The site on this DUF1233 family excisionase from Alkalinema sp. RU_4_3 poses a mixed chemical problem. Aliphatic and aromatic side chains on its helices sit alongside acidic and basic ones and a short loop, so a binder has to cover greasy surface without stranding charges or hydrogen-bonding groups.

Target sequence: MNRDLMRGSEVRALLGISKKTLQRYRDDDWHEGIHYFKPKQQCYYNRPLIEDWIRNHGSDPAAHQRAMEAWLKANQTQKRSRG

The starting binder is a nanobody (VHH): QVQLQESGGGLVQAGGSLRLSCAASGTSDRFLLMGWYRQAPGKEREFVATINILRDTYYADSVKGRFTISRDNAKNTVYLQMNSLKPEDTAVYYCAVTRRPRGSRGGDFEYWGQGTQVTVSS

Structure prediction before any mutation:
């Protein structure tokens, strides 16, 4: 299991939140394909970007935006080279 | 339904210390961000300190080295230890909490306390 990917129970333990609150983060605050993924209808969560979101989204939103963009660029390159 | 109960304010001489507490009730959720703000008469409310669920802390320059923010997740409570107090620290101190760190976009924390008075005499 990749340490950078979490399942919902691990996210809930990390953040001390209910399933309902986790769903609100997906619906209102996070972007599919960046903070979380639903391959085969199972939810996986991007630990580095969720931790960056906790640290930066409120105080330095531009920093979190840059972190998301950097992740997307690296993952698009990584997917193509593995493809 | 979330309620915040602040305590620990009062009158103290310059150079003294106070410890503020703010306990959240009405939810089993922990908050992504908890913090303290203050407002002196005739001034805008200003940021003092925040602590996130990962326990990273952030302080206003005016309080760095003198104030320490901490949280007890078992009690859903945030604290502000205020040392080396100065008359300019006199203000109403408000705790604020949110499950969504959208404060910078929306301008607001989800829940605010009623405030506790801190008065520092010379």

Numbering runs sequentially along each chain, without an antibody scheme. All structures and all shifts in binding described here come from computation, and none has been checked by experiment. Each mutant is built on and compared with the best design so far, which I call the template.

With Leu32Ile/Arg99Asp, the modelled interaction gets weaker. In CDR1, Leu32 rests against the target's Leu15, Tyr25 and Trp53; isoleucine keeps Leu15 but trades the aromatics for the target's Ile54. In CDR3, Asp99 retains the backbone hydrogen bond to the target's Tyr25 and adds a salt bridge to its Arg24. That new ion pair is not enough, and either replacement could be responsible for the loss.

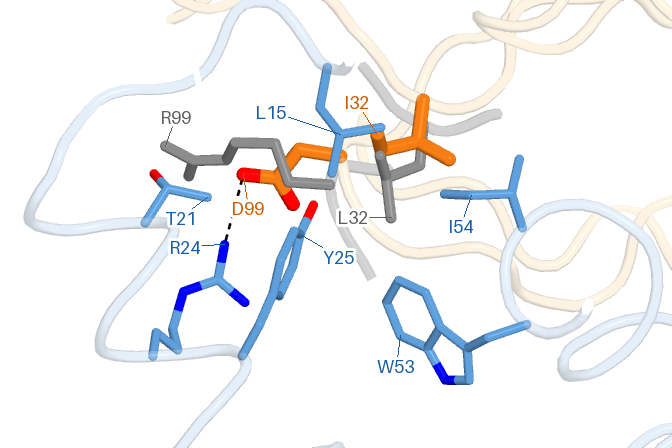
Leu32Ile/Arg99Asp near the target's Leu15, Arg24, Tyr25, Trp53 and Ile54, with old side chains in gray, new ones in orange and target residues in blue. Throughout, dashed lines are the polar contacts of just the one model drawn; the text goes by what most predictions agree on, which may be fewer bonds.

Asp56Trp/Arg100Lys is expected to be a much weaker binder. In the template, Asp56 in CDR2 forms a salt bridge with the target's Arg55, while Arg100 in CDR3 pairs with its Asp28 and Asp29. Tryptophan removes a charge, and lysine keeps one but lacks arginine's broad hydrogen-bonding head. The mutant cannot be placed reliably, so its contacts are unknown.

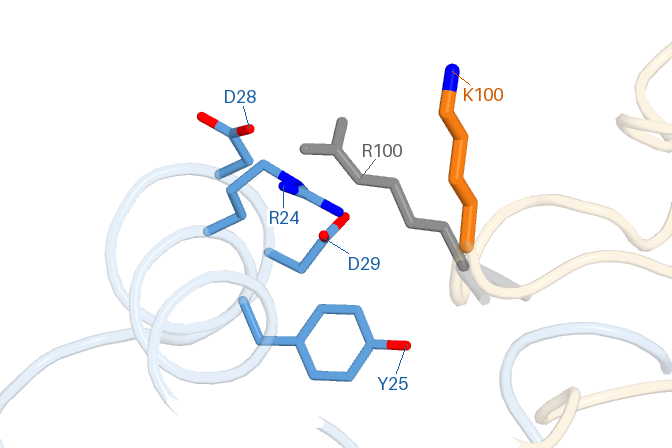
Arg100Lys with the target's Arg24, Tyr25, Asp28 and Asp29.

Ser104Ile makes the modelled interaction stronger. This CDR3 residue only grazes the target's Gly58, whether serine or isoleucine, so direct contacts do not explain the gain. A branched side chain may bias the loop's shape. This mutant becomes the template.

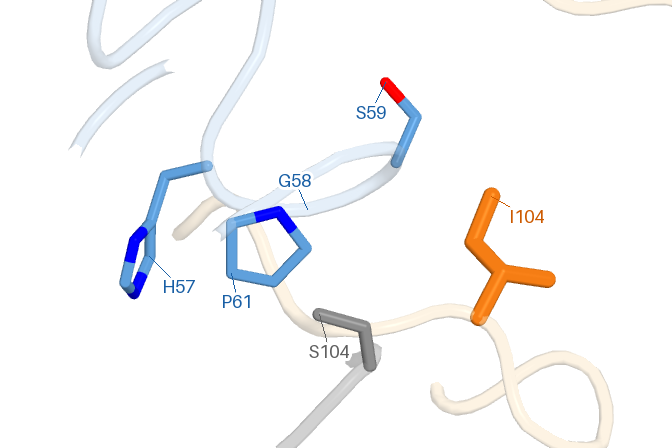
Ser104Ile beside the target's His57, Gly58, Ser59 and Pro61.

For Asp56Gln/Arg100Asn, predicted binding falls sharply, and no dependable pose emerges. Neutral amides can donate and accept hydrogen bonds, but they cannot reproduce the salt bridges to the target's Arg55, Asp28 and Asp29. Charge probably matters at one or both positions.

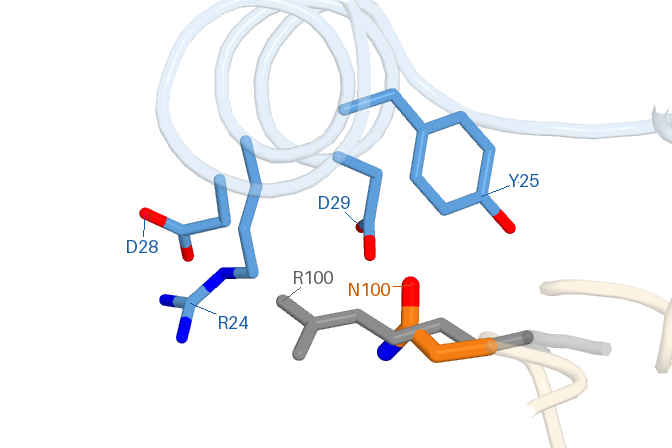
Arg100Asn with the target's Arg24, Tyr25, Asp28 and Asp29.

Leu54Ser/Arg99Tyr also leaves the modelled interaction far weaker, with an uncertain binding mode. The template's Leu54, in CDR2, nestles among the target's Leu14, Glu51, Ile54 and Arg55. Even charged residues offer carbon atoms to pack against, and a small polar serine would cover them poorly. Tyr99 removes a positive charge near the target's Arg24 but brings a bulky ring, so it may share the blame.

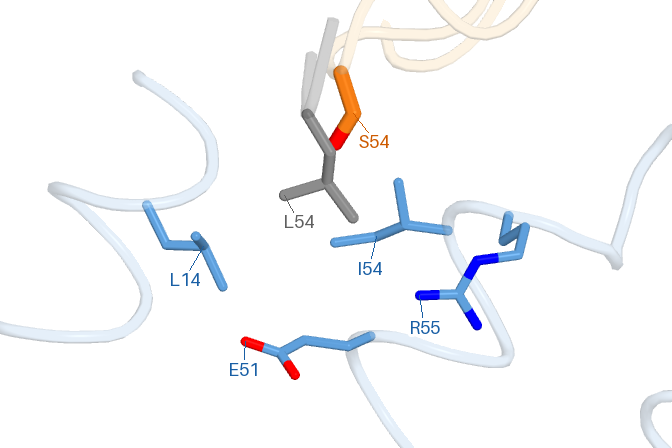
Leu54Ser among the target's Leu14, Glu51, Ile54 and Arg55.

Arg30Tyr is expected to be a weaker binder. Both the old and the new CDR1 residue lie against the target's Gly16 and hydrogen-bond to it, backbone to backbone. These unchanged contacts leave the loss unexplained, although a flexible, charged side chain may suit the position better than a ring.

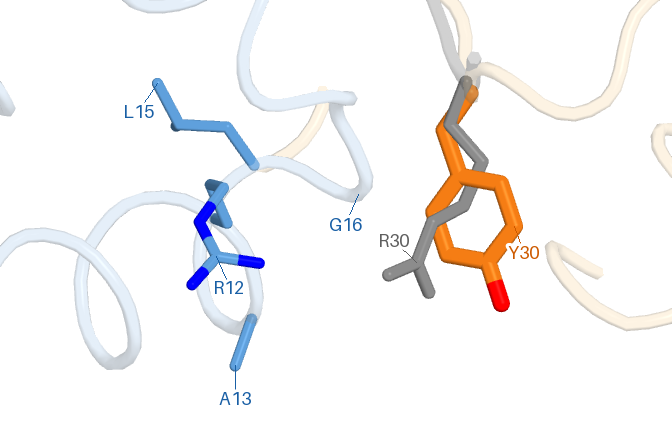
Arg30Tyr near the target's Arg12, Ala13, Leu15 and Gly16.

With Leu32Lys, the modelled interaction becomes much weaker. Leucine sits against the target's Leu15, Tyr25 and Trp53, where a lysine would have to shed water without an acidic partner among them. That cost is a plausible reason why the mutant has no well-defined pose.

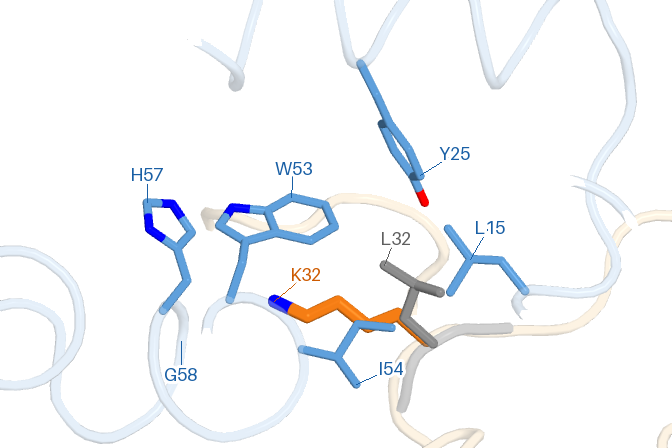
Leu32Lys with the target's Leu15, Tyr25, Trp53, Ile54, His57 and Gly58.

Arg30Phe is expected to bind far more weakly. The backbone hydrogen bond and packing at the target's Gly16 survive, and the binder's Leu32 even picks up the target's Ile54. Again the contacts give no explanation. The order of arginine, then tyrosine, then phenylalanine is consistent with a preference for polarity here.

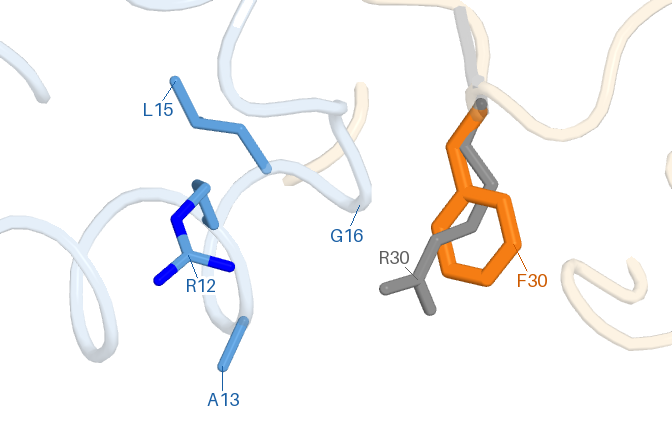
Arg30Phe near the target's Arg12, Ala13, Leu15 and Gly16.

Arg100Gly weakens the modelled interaction greatly. The salt bridges to the target's Asp28 and Asp29 vanish, glycine makes no lasting contact, and the binder's Leu32 slips off the target's Leu15. This single replacement shows that Arg100 is worth keeping despite the like charge of the target's nearby Arg24. Glycine's flexibility may add to the damage.

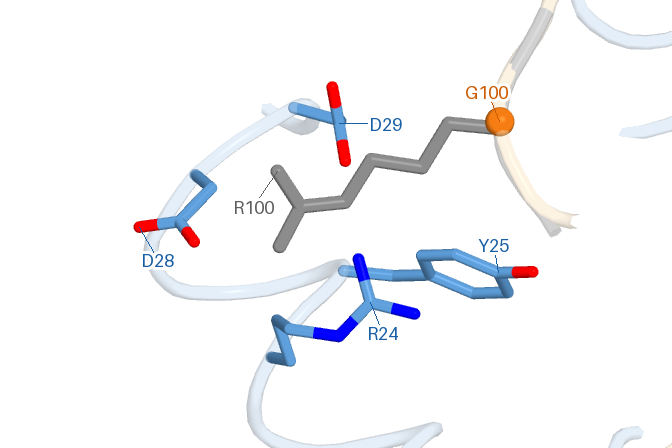
Arg100Gly with the target's Arg24, Tyr25, Asp28 and Asp29.

Asp29Ser/Arg102Ile is expected to be a much weaker binder, and its placement is unresolved. The binder's Asp29, in CDR1, leans on the target's Ile17 and hydrogen-bonds to Thr21 and the backbone of Ser18, a job that a shorter, neutral serine may do poorly. Arg102 in CDR3 paired with the target's Asp29 in the starting design, but in this template only brushes Gly58 and Ser59. That makes position 29 the likelier cause, though this is not isolated.

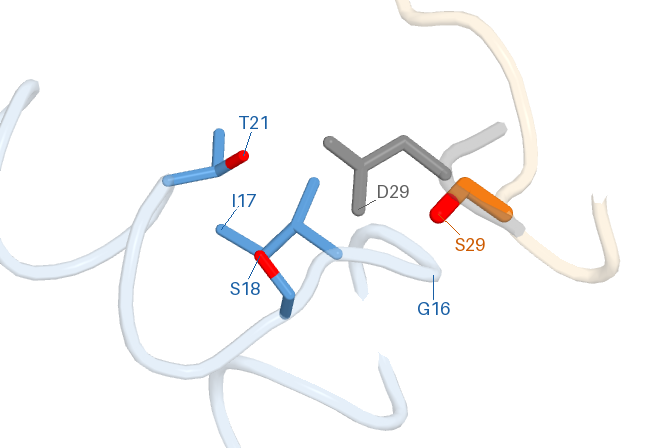
The binder's Asp29Ser beside the target's Gly16, Ile17, Ser18 and Thr21.

With Leu32Gly, predicted binding drops steeply. Packing against the target's Leu15, Tyr25 and Trp53 is gone, and a new contact between the binder's Pro101 and the target's Ile54 does not compensate. Together with the lysine result, this suggests that position 32 needs nonpolar bulk.

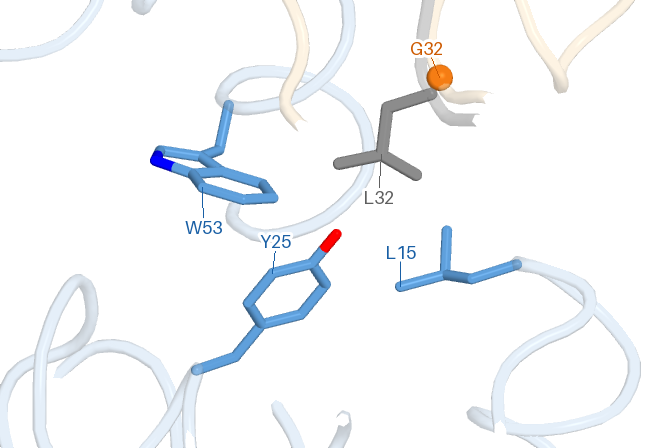
Leu32Gly with the target's Leu15, Tyr25 and Trp53.

Asp56Tyr/Pro101Gln makes the modelled interaction far weaker and yields no trustworthy pose. Tyrosine gives up the salt bridge to the target's Arg55. Glutamine replaces a rigid CDR3 ring that rests on the target's Trp53 and His57 with a flexible polar chain. Either change could be costly.

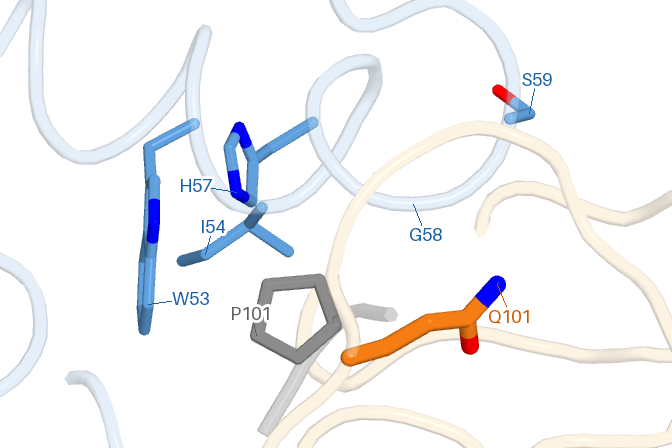
Pro101Gln, laid onto the template's pose, with the target's Trp53, Ile54, His57, Gly58 and Ser59.

Leu32Ile/Arg99Pro is expected to be a stronger binder. Ile32 again touches the target's Leu15 and Ile54. Pro99 keeps the backbone hydrogen bond to Tyr25 while removing the positive charge near the target's Arg24, and the binder's Arg100 now also packs against the target's Asp29. Charge relief alone seems insufficient, since Asp99 offers that too, so proline may help by stiffening CDR3. The earlier Ile32 mutant also lacks Ile104, however, which blurs the comparison. Both replacements enter the template.

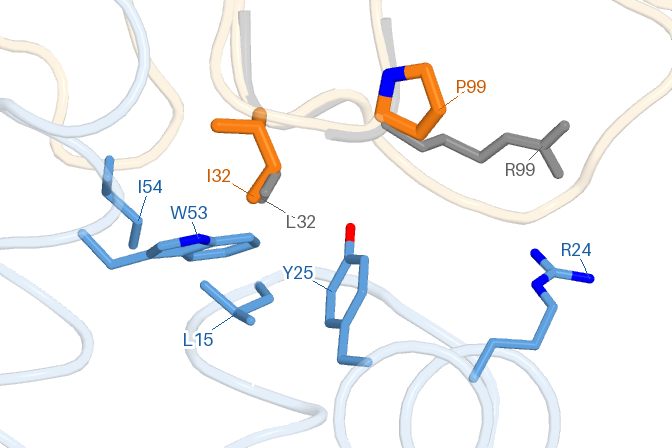
Leu32Ile/Arg99Pro with the target's Leu15, Arg24, Tyr25, Trp53 and Ile54.

For Leu54Ile/Gly103Leu, the modelled interaction gets much weaker, and the pose is uncertain. Isoleucine branches closer to the backbone and may fit less well among the target's Leu14, Glu51, Ile54 and Arg55. Gly103 in CDR3 makes a main-chain hydrogen bond with the backbone of the target's Gly58, a close approach that a leucine could obstruct. The effects cannot be separated.

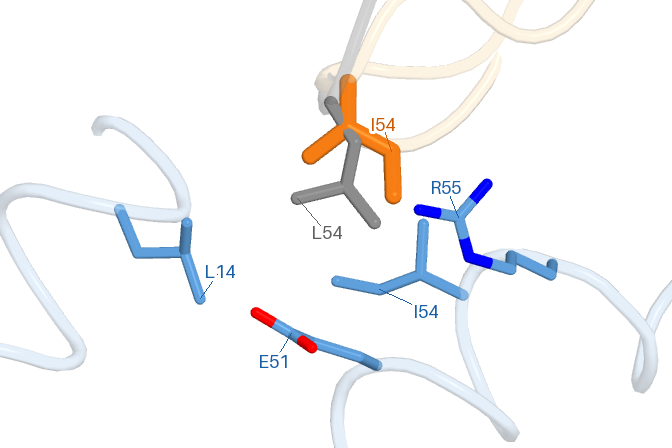
The binder's Leu54Ile among the target's Leu14, Glu51, Ile54 and Arg55.

Arg30Ile/Arg100Thr is expected to be a far weaker binder, with no credible complex to inspect. Threonine cannot form the salt bridges to the target's Asp28 and Asp29, and isoleucine puts another nonpolar group where Arg30 meets the target's Gly16. Both positions have already proved sensitive on their own.

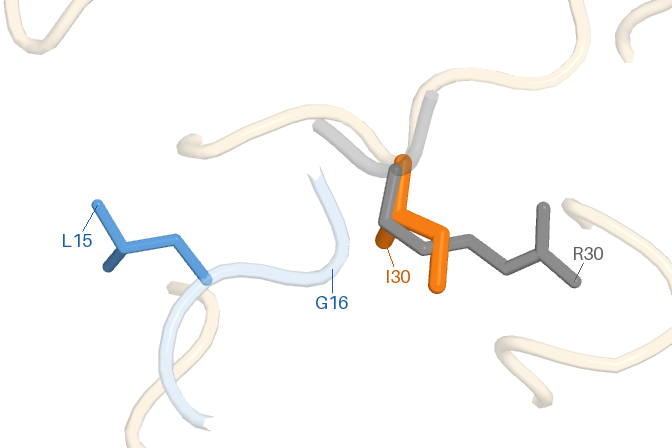
Arg30Ile next to the target's Leu15 and Gly16.

Ile53Val leaves the modelled interaction about the same. In CDR2, valine reaches the target's Leu15 and Ile54 just as isoleucine does, so the extra carbon appears dispensable. The binder's Arg100 loses its packing on the target's Asp29 at no evident cost. The template keeps Ile53.

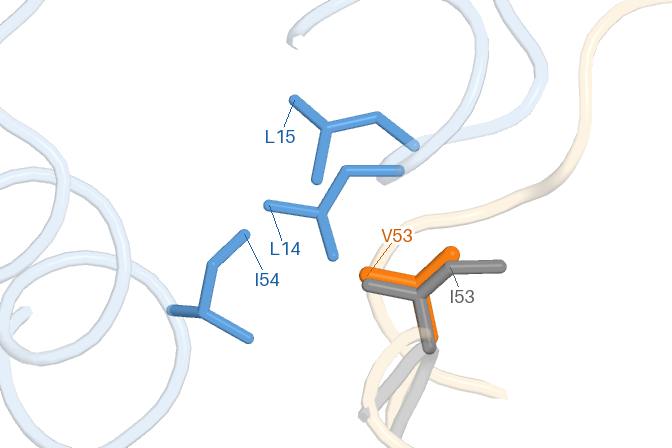
Ile53Val with the target's Leu14, Leu15 and Ile54.

With Arg100Gly/Ile104Pro, predicted binding is much weaker. Gly100 merely skims the target's Tyr25 and gives up the salt bridges to Asp28 and Asp29. Pro104 lightly touches the target's Gly58 and Ser59, where Ile104 has no persistent contact. Losing Arg100 could account for the result, so little can be concluded about proline here.

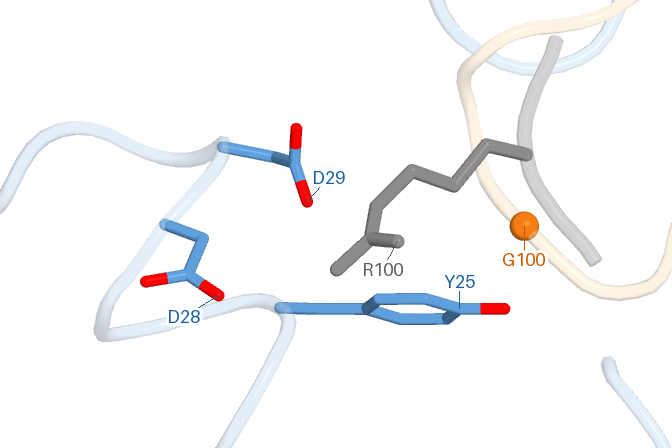
Arg100Gly with the target's Tyr25, Asp28 and Asp29.

Thr98Ser makes the modelled interaction much stronger. Neither side chain at this CDR3 position stays in contact with the target, but the binder's Ile32 gains packing against the target's Trp53. Removing a methyl group may let CDR1 and CDR3 settle differently, though that indirect mechanism is only an inference. The replacement is kept.

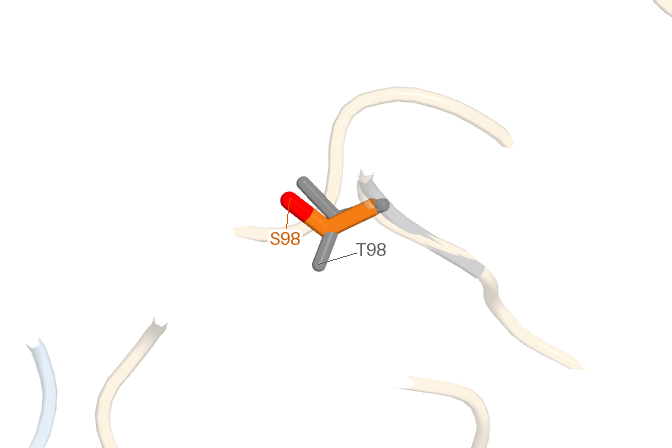
Thr98Ser in the binder, with no target residue close enough to be drawn.

The best design overall therefore carries Leu32Ile/Thr98Ser/Arg99Pro/Ser104Ile. It has a confidently predicted interface and is expected to be a much stronger binder than the starting nanobody.

Final sequence: QVQLQESGGGLVQAGGSLRLSCAASGTSDRFILMGWYRQAPGKEREFVATINILRDTYYADSVKGRFTISRDNAKNTVYLQMNSLKPEDTAVYYCAVSPRPRGIRGGDFEYWGQGTQVTVSS

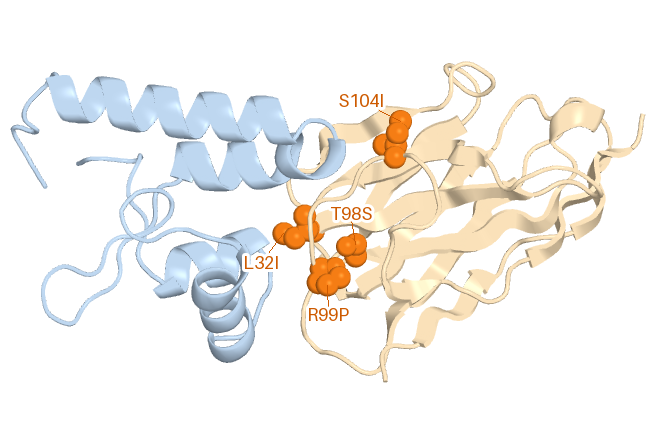
The whole final complex, with the target in pale blue, the binder in pale orange and the side chains that differ from the start as orange spheres.

For this target, the predictions favor aliphatic side chains over the patch formed by its Leu15, Trp53 and Ile54. That means isoleucine or leucine at binder position 32 and isoleucine or valine at 53, with Leu54 and Pro101 extending the packing. Around them, they favor Arg100 facing the target's acidic Asp28 and Asp29, although only the bridge to Asp29 persists in the final model. The binder's Asp56 pairs with the target's Arg55, and its Asp29 hydrogen-bonds to Ser18 and Thr21. The case for retaining these aspartates, Leu54, Pro101 and Gly103 rests on contacts and double mutants.

Backbone hydrogen bonds tie binder positions 30, 99 and 103 to the target's Gly16, Tyr25 and Gly58, and the best model has arginine, proline and glycine there. The predictions also favor Ser98 and Ile104, which hardly meet the target and may work through loop shape. They argue against lysine or glycine at 32, aromatic rings at 30 and giving up Arg100, and against assuming that an extra salt bridge will make a better binder.